Interviewer: The target is a DUF2867 domain-containing protein from Kribbella, possibly just one domain of it: MRVLTYAEELGEALSTADEFDVKTTVGKADLREFTAGALSWSPLWMRALFAVRYVFAKALRLDTANVPITARPTPTGMDFTPGSKIGFFTVTRAEEDRYLLLEVVDNHLTGYLAMTAEPVADGNKLSLITMVKFHRKAGKGYYQVIKPFHHLIVTGMLHAGARATKP

The starting minibinder has 76 residues: MSKKEEIKILLKFAYKDFNETNKEFDRAKQAKKEYAEENGIDPDEAPSDKVDSYKEIREEQKDEIEELKDELAAAQ

Co-folded model of the target and the binder:
Amino acid sequence: MRVLTYAEELGEALSTADEFDVKTTVGKADLREFTAGALSWSPLWMRALFAVRYVFAKALRLDTANVPITARPTPTGMDFTPGSKIGFFTVTRAEEDRYLLLEVVDNHLTGYLAMTAEPVADGNKLSLITMVKFHRKAGKGYYQVIKPFHHLIVTGMLHAGARATKP
Amino acid sequence: MSKKEEIKILLKFAYKDFNETNKEFDRAKQAKKEYAEENGIDPDEAPSDKVDSYKEIREEQKDEIEELKDELAAAQ
């Protein structure tokens, strides 16, 4: 039932992904609180990694447009309309209080990030779903290298979002 | 993509979600036990809302996995 619902809502993002993962917890946050908390999570070690990545990207002439330069999103300040931006992500699909599907595209891969919320007895079942479609072999190789760090980041985002309080 | 391949993707997703839920369930059970010890009460008297939520989620996941397995076996 819940798996079938995800398949219907996430559609092609899940069914065509080369790699995907799901992190799940239970918390009191609603979808907007969860998303805002997850996307605002920025520990010092991750800031250091972004600084290193920025230098590396300039050396390799990669696009730096993905660097967050705006205020952290708030639950009410996000626009869930398809085509809207939340940070460097683009909204592709959303249903208020149920799910939000975000996309980032570059030459090597397309990344999807989905946030879902489903009511349970003690709040919501909250999930962060990551899906990747590779455009080139280099993208696949890169992803395999960063995969352990990606799992750490997504786990941190999950728990930060699940524990978010209303602003 | 064939129906069989789609069902395999859904099963892979379902097992990943179940595994993550099991980890969270174990943590919730441990938190309940620690709460009881810290407050000097019977573990059965400790708040169980999260443990109960994970029990419900796990039962639904088991049912979905079995349904997907049956669909996969029926696929050509």

How does it sit?

Designer: It lays two helices against the target. On the first, Ile9 and Phe13 meet a hydrophobic patch around target Phe20, and polar residues follow the strand beyond it. The second reaches target Val26, the loop around Asp122 and the N-terminus. All structures and outcomes here are computed, not measured.

Interviewer: What does E20I+T21S do?

Designer: Binder Glu20 forms a salt bridge with target Lys23, while Thr21 grazes target Thr24. The variant is predicted to weaken binding sharply, and no reliable pose emerges. A branched hydrophobic side chain may suit this polar strand poorly, though either mutation could be responsible.

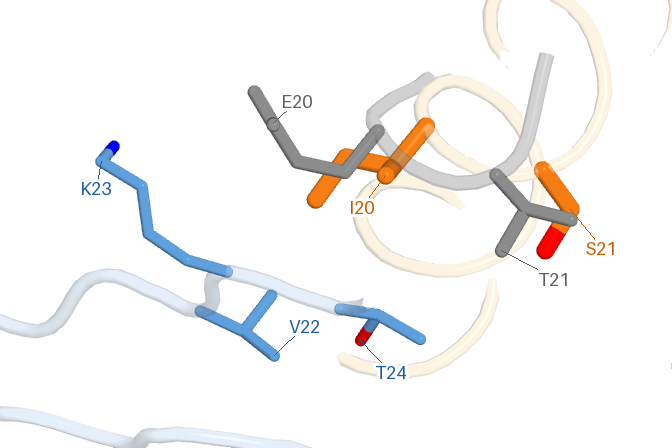
E20I+T21S near target Val22, Lys23 and Thr24, with old side chains gray, new ones orange and target residues blue. Throughout, dashed lines are the polar contacts of just the one model drawn; the description keeps to bonds found in a majority of the models.

Interviewer: And I57S+E64A, on the second helix?

Designer: Ile57 rests against target Val120 and Lys125. Glu64 lies along target Met1 to Val3, hydrogen-bonding to the Arg2 backbone. By the model, this variant is far less likely to bind, and its placement is uncertain. Shortening both side chains probably removes two supports at once.

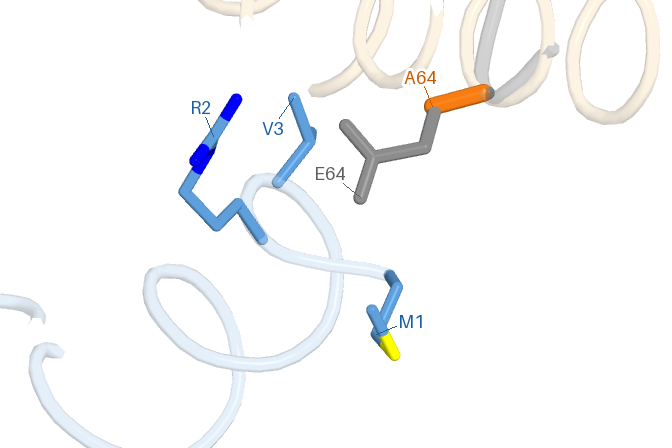
E64A beside target Met1, Arg2 and Val3.

Interviewer: What about E20L+E24D?

Designer: Glu20 pairs with target Lys23, and Glu24 hydrogen-bonds to target Thr25. Predicted binding falls steeply, with no dependable structure to inspect. Leucine offers no polar group and aspartate has less reach, so both could loosen the hold on the strand.

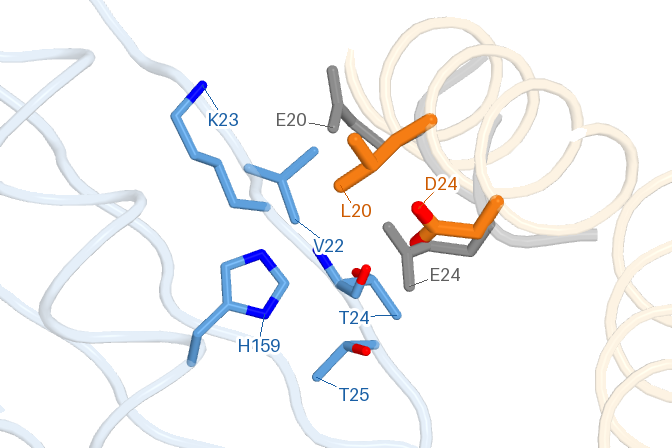
E20L+E24D along target Val22 to Thr25 and His159.

Interviewer: How does I57M+E64A fare?

Designer: The parent again has Ile57 on target Val120 and Lys125, and Glu64 on the target's N-terminus. The pair is predicted to weaken binding. Met57 keeps those partners and adds target Val26, but Ala64 touches only Val3. The lost backbone hydrogen bond is a plausible cause, although the mutations aren't separated.

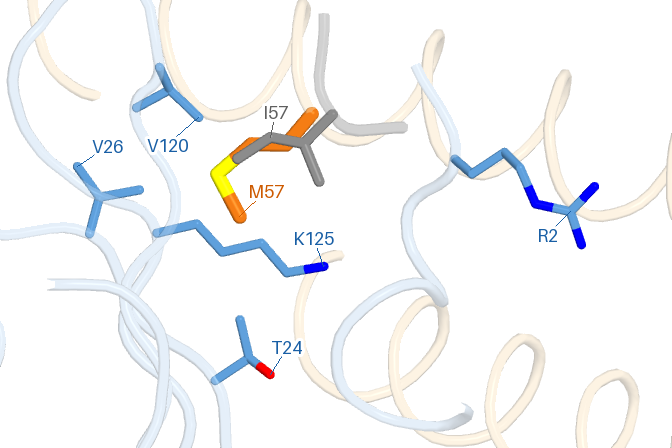
I57M among target Val26, Val120 and Lys125.

Interviewer: What happens with K16R+E20L?

Designer: Lys16 leans on target Phe20 and forms a salt bridge with Asp21, while Glu20 has its bridge to target Lys23. The model finds binding much less likely and cannot settle on a pose. Arginine preserves the charge, so suspicion falls on another hydrophobic residue at 20, without proof.

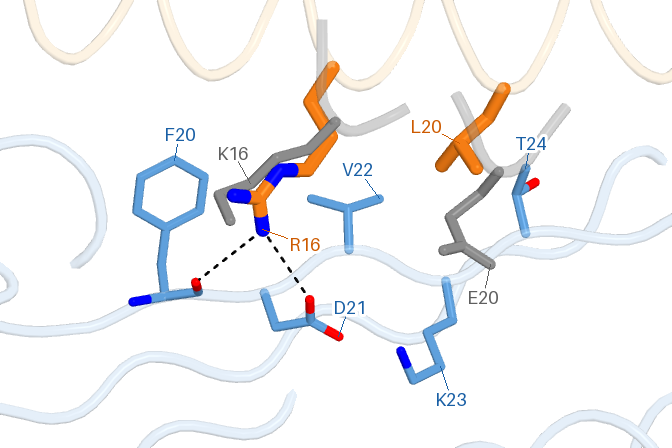
K16R+E20L beside target Phe20, Asp21 and Lys23.

Interviewer: And K16L+E71S?

Designer: Lys16 has those contacts with target Phe20 and Asp21, and Glu71 has no lasting partner. This variant is predicted to strengthen binding and becomes the parent. Leu16 stays on target Phe20 without the salt bridge, though binder Asp17 loses touch with target Val22. Ser71 makes no steady contact, so the likelier explanation is that leucine suits the aromatic neighbor.

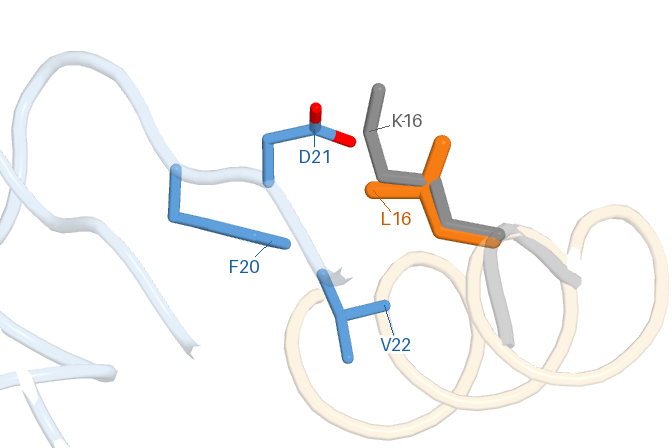
K16L next to target Phe20, Asp21 and Val22.

Interviewer: What about Q61W+E64V?

Designer: In this parent, Gln61 only brushes target Lys125, and Glu64 lightly touches target Met1 and Arg2. Binding becomes far less likely in the model, which yields no trustworthy pose. Tryptophan may crowd the interface, and valine's side chain cannot hydrogen-bond, but such light contacts explain little.

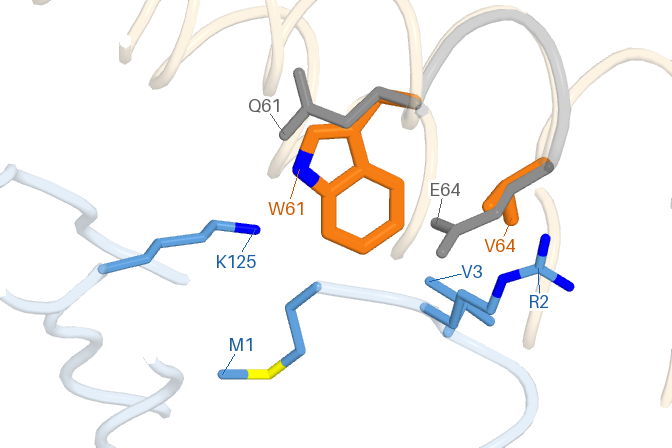
Q61W+E64V near target Met1, Arg2, Val3 and Lys125.

Interviewer: How about L10S+S53Y?

Designer: Leu10 skims target Leu4 and Leu14, and Ser53 hydrogen-bonds to the backbone of target Asp122. The prediction is much weaker binding, with no well-defined arrangement. Tyrosine may be too large beside that loop, while serine takes hydrophobic surface from the first helix.

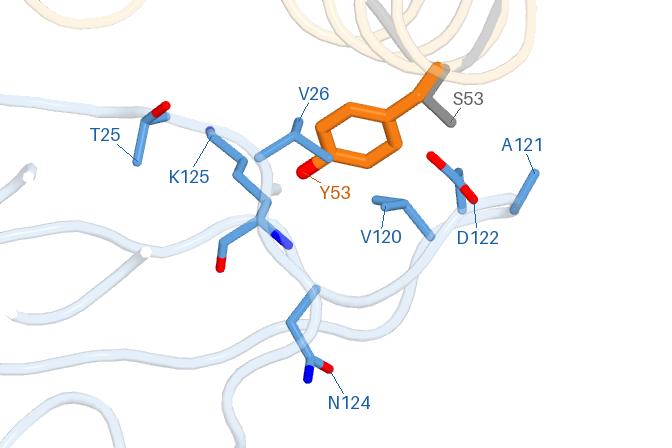
S53Y by target Val26, Val120 and Asp122.

Interviewer: What does D17E+E20S do?

Designer: Asp17 hydrogen-bonds to target Thr24 and pairs with Lys125, while Glu20 pairs with target Lys23. The variant is more likely to bind, by the model, and both mutations are carried forward. Glu17 keeps the target's Lys125, adds a salt bridge to Arg2 and contacts Val22. Ser20 stays against target Lys23 and hydrogen-bonds to the Thr24 backbone, so the old bridge is dispensable here. Binder Leu16 also reaches target Val22, and Glu24 bonds to target His159. Longer reach at 17 and a small polar group at 20 may seat the helix better.

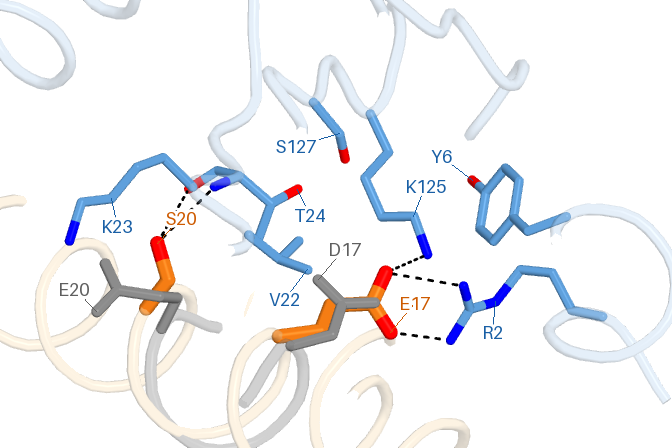
D17E+E20S among target Arg2, Val22, Lys23, Thr24 and Lys125.

Interviewer: And F13K+S20Y?

Designer: Phe13 nestles among target Val3, Tyr6, Leu14, Phe20, Val22 and Ile129, and Ser20 bonds to the target's Thr24 backbone. Together the mutations are predicted to weaken binding greatly. Lys13 retains target Phe20 and Val22 and finds Leu4, but loses the rest. Tyr20 reaches target Leu158 yet lacks the backbone bond. A charge in the hydrophobic patch and bulk against the strand could both be costly.

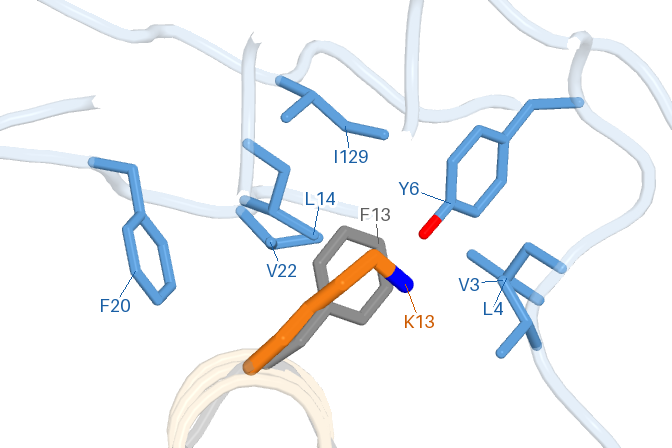
F13K amid target Tyr6, Leu14, Phe20, Val22 and Ile129.

Interviewer: What about E6Q+E17L?

Designer: Glu6 hardly touches target Leu4, whereas Glu17 bridges to target Arg2 and Lys125 and contacts Val22. The model rates this variant far less likely to bind. The binder adopts a different pose, with Gln6 bonded to the target's Val22 backbone and Leu17 against target Leu10 and Tyr99. That suggests the acid at 17 helps position the helix.

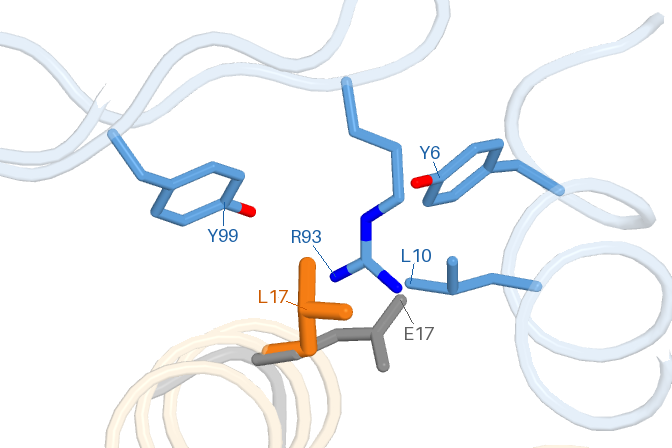
E17L with target Tyr6, Leu10, Arg93 and Tyr99.

Interviewer: How does E24K+E64D compare?

Designer: Glu24 hydrogen-bonds to target Thr25 and His159. Glu64 has both a salt bridge and a backbone hydrogen bond with target Arg2. Predicted binding is about the same, and the parent stays. Lys24 still touches both partners and bonds to target His159, while Asp64 keeps the backbone bond without the bridge. Reach and hydrogen bonding may matter more than charge at 24, unless the two effects cancel.

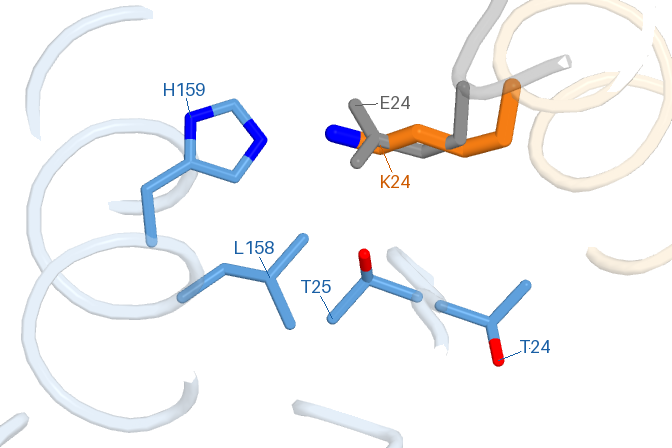
E24K beside target Thr25 and His159.

Interviewer: And F13N+E67V?

Designer: Phe13 fills the hydrophobic patch, and Glu67 lies against target Met1. A large drop in binding is predicted. Asn13 only grazes target Phe20 and Val22, Val67 scarcely meets target Met1, and the binder's salt bridges to target Arg2 disappear. A small polar residue probably leaves the patch unfilled.

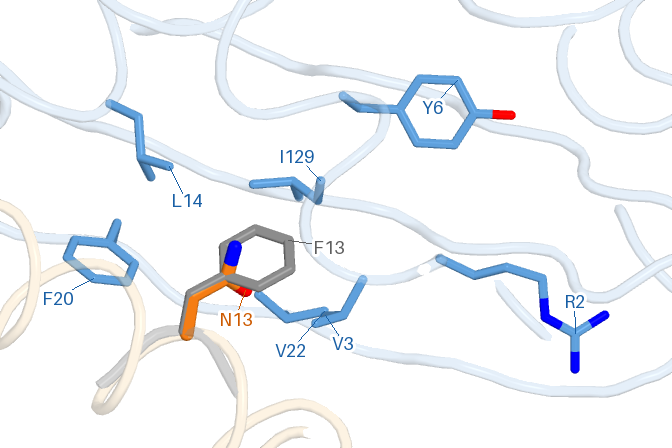
F13N facing target Tyr6, Leu14, Phe20, Val22 and Ile129.

Interviewer: What happens with S20D+E24D?

Designer: Ser20 bonds to the target's Thr24 backbone, and Glu24 spans target Thr25 and His159. This variant is much less likely to bind in the model. Asp20 preserves the backbone bond, but Asp24 holds only target Thr25. Binder Arg27 also loses target His159, and Tyr54 loses its bond to target Thr25. Aspartate may be too short at 24, though the added charge at 20 could contribute.

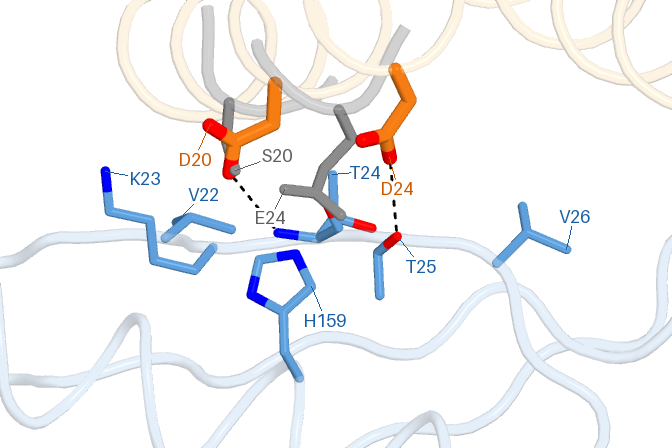
S20D+E24D along target Lys23, Thr24, Thr25 and His159.

Interviewer: What about D49Q+S53T?

Designer: Asp49 sits near the like charge of target Asp122, which Ser53 now barely reaches. The pair is predicted to strengthen binding and becomes the parent. Gln49 is neutral and only brushes that aspartate. Thr53 fits against target Val26 and Val120 and bonds to the Asp122 backbone, while the backbone of binder Lys50 also bonds to Asp122. Relieved repulsion and threonine's extra methyl group may both help.

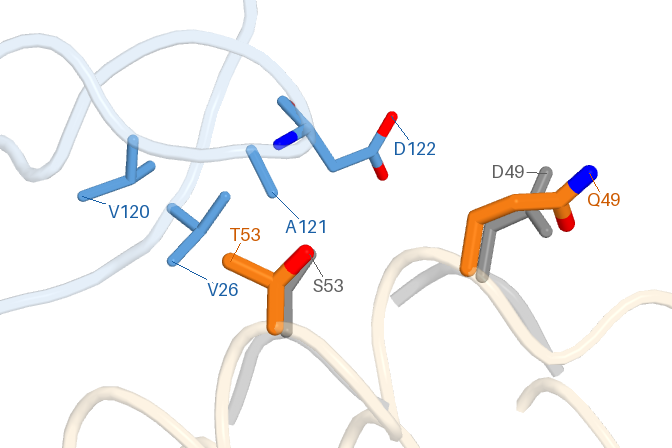
D49Q+S53T by target Val26, Val120 and Asp122.

Interviewer: And L10Q+F13I?

Designer: Leu10 contacts target Val3, and Phe13 covers target Tyr6, Leu14, Phe20, Val22 and Ile129. By the model, the variant is less likely to bind. Gln10 shifts to target Leu4, and Ile13 reaches only target Val3 and Leu14. Hydrophobicity alone seems insufficient at 13 without the ring's breadth, though Gln10 may share the cost.

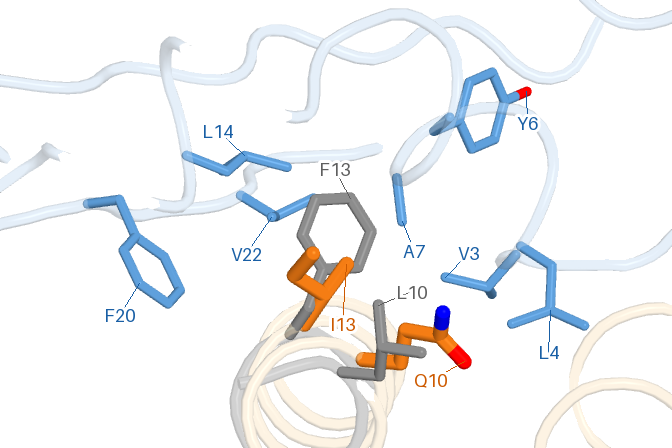
L10Q+F13I near target Val3, Leu4, Leu14, Phe20 and Val22.

Interviewer: How does A14I+Y54R fare?

Designer: Ala14 just touches target Val3. Tyr54 lies on target Thr25 and Val26, hydrogen-bonding to Thr25 and the Val26 backbone. Binding is predicted to weaken severely, and no convincing pose remains. Arginine probably cannot reproduce that combination of ring and hydroxyl, and isoleucine may crowd position 14.

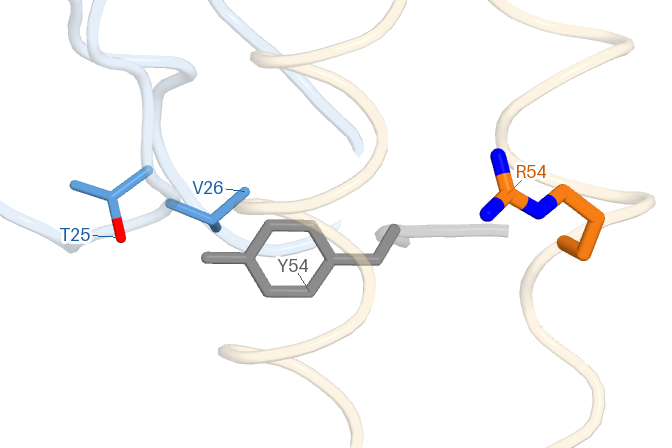
Y54R beside target Thr25 and Val26.

Interviewer: Which design comes out best overall?

Designer: The one carrying K16L+D17E+E20S+D49Q+S53T+E71S. It has a confidently predicted interface and is far more likely to bind than the start, by the model. Its sequence is: MSKKEEIKILLKFAYLEFNSTNKEFDRAKQAKKEYAEENGIDPDEAPSQKVDTYKEIREEQKDEIEELKDSLAAAQ

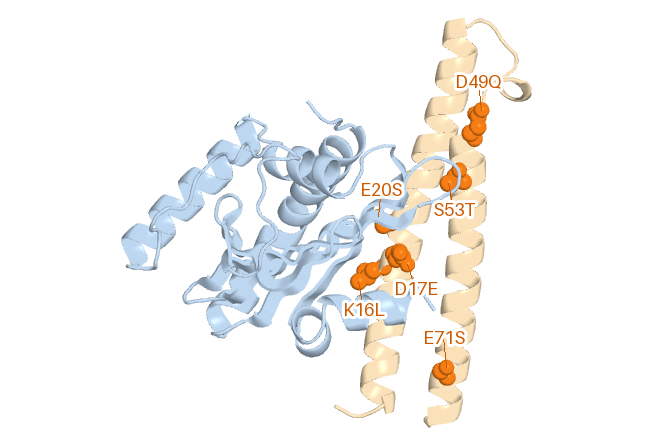
The final complex, with the target pale blue, the binder pale orange and the changed side chains as orange spheres.

Interviewer: So what does this target want from a binder?

Designer: The predictions favor a broad aromatic ring at binder position 13, supported by hydrophobic Ile9, Leu10 and Leu16 over the patch around target Phe20. Along the strand, they favor glutamate at 17 for target Lys125, a small hydroxyl at 20 for the Thr24 backbone, and a long polar side chain at 24 to reach Thr25 and His159.

On the second helix, they favor a neutral residue at 49 and threonine at 53 beside target Asp122, tyrosine at 54 on target Thr25 and Val26, a hydrophobic residue at 57 on target Val120, and an acid at 64 that bonds to the target's Arg2 backbone.

They disfavor polar or smaller residues at 13, hydrophobic ones at 17, 20 or 64, aspartate at 24 and a bulky ring at 53. Because the mutations all come in pairs, each single-position preference remains an inference.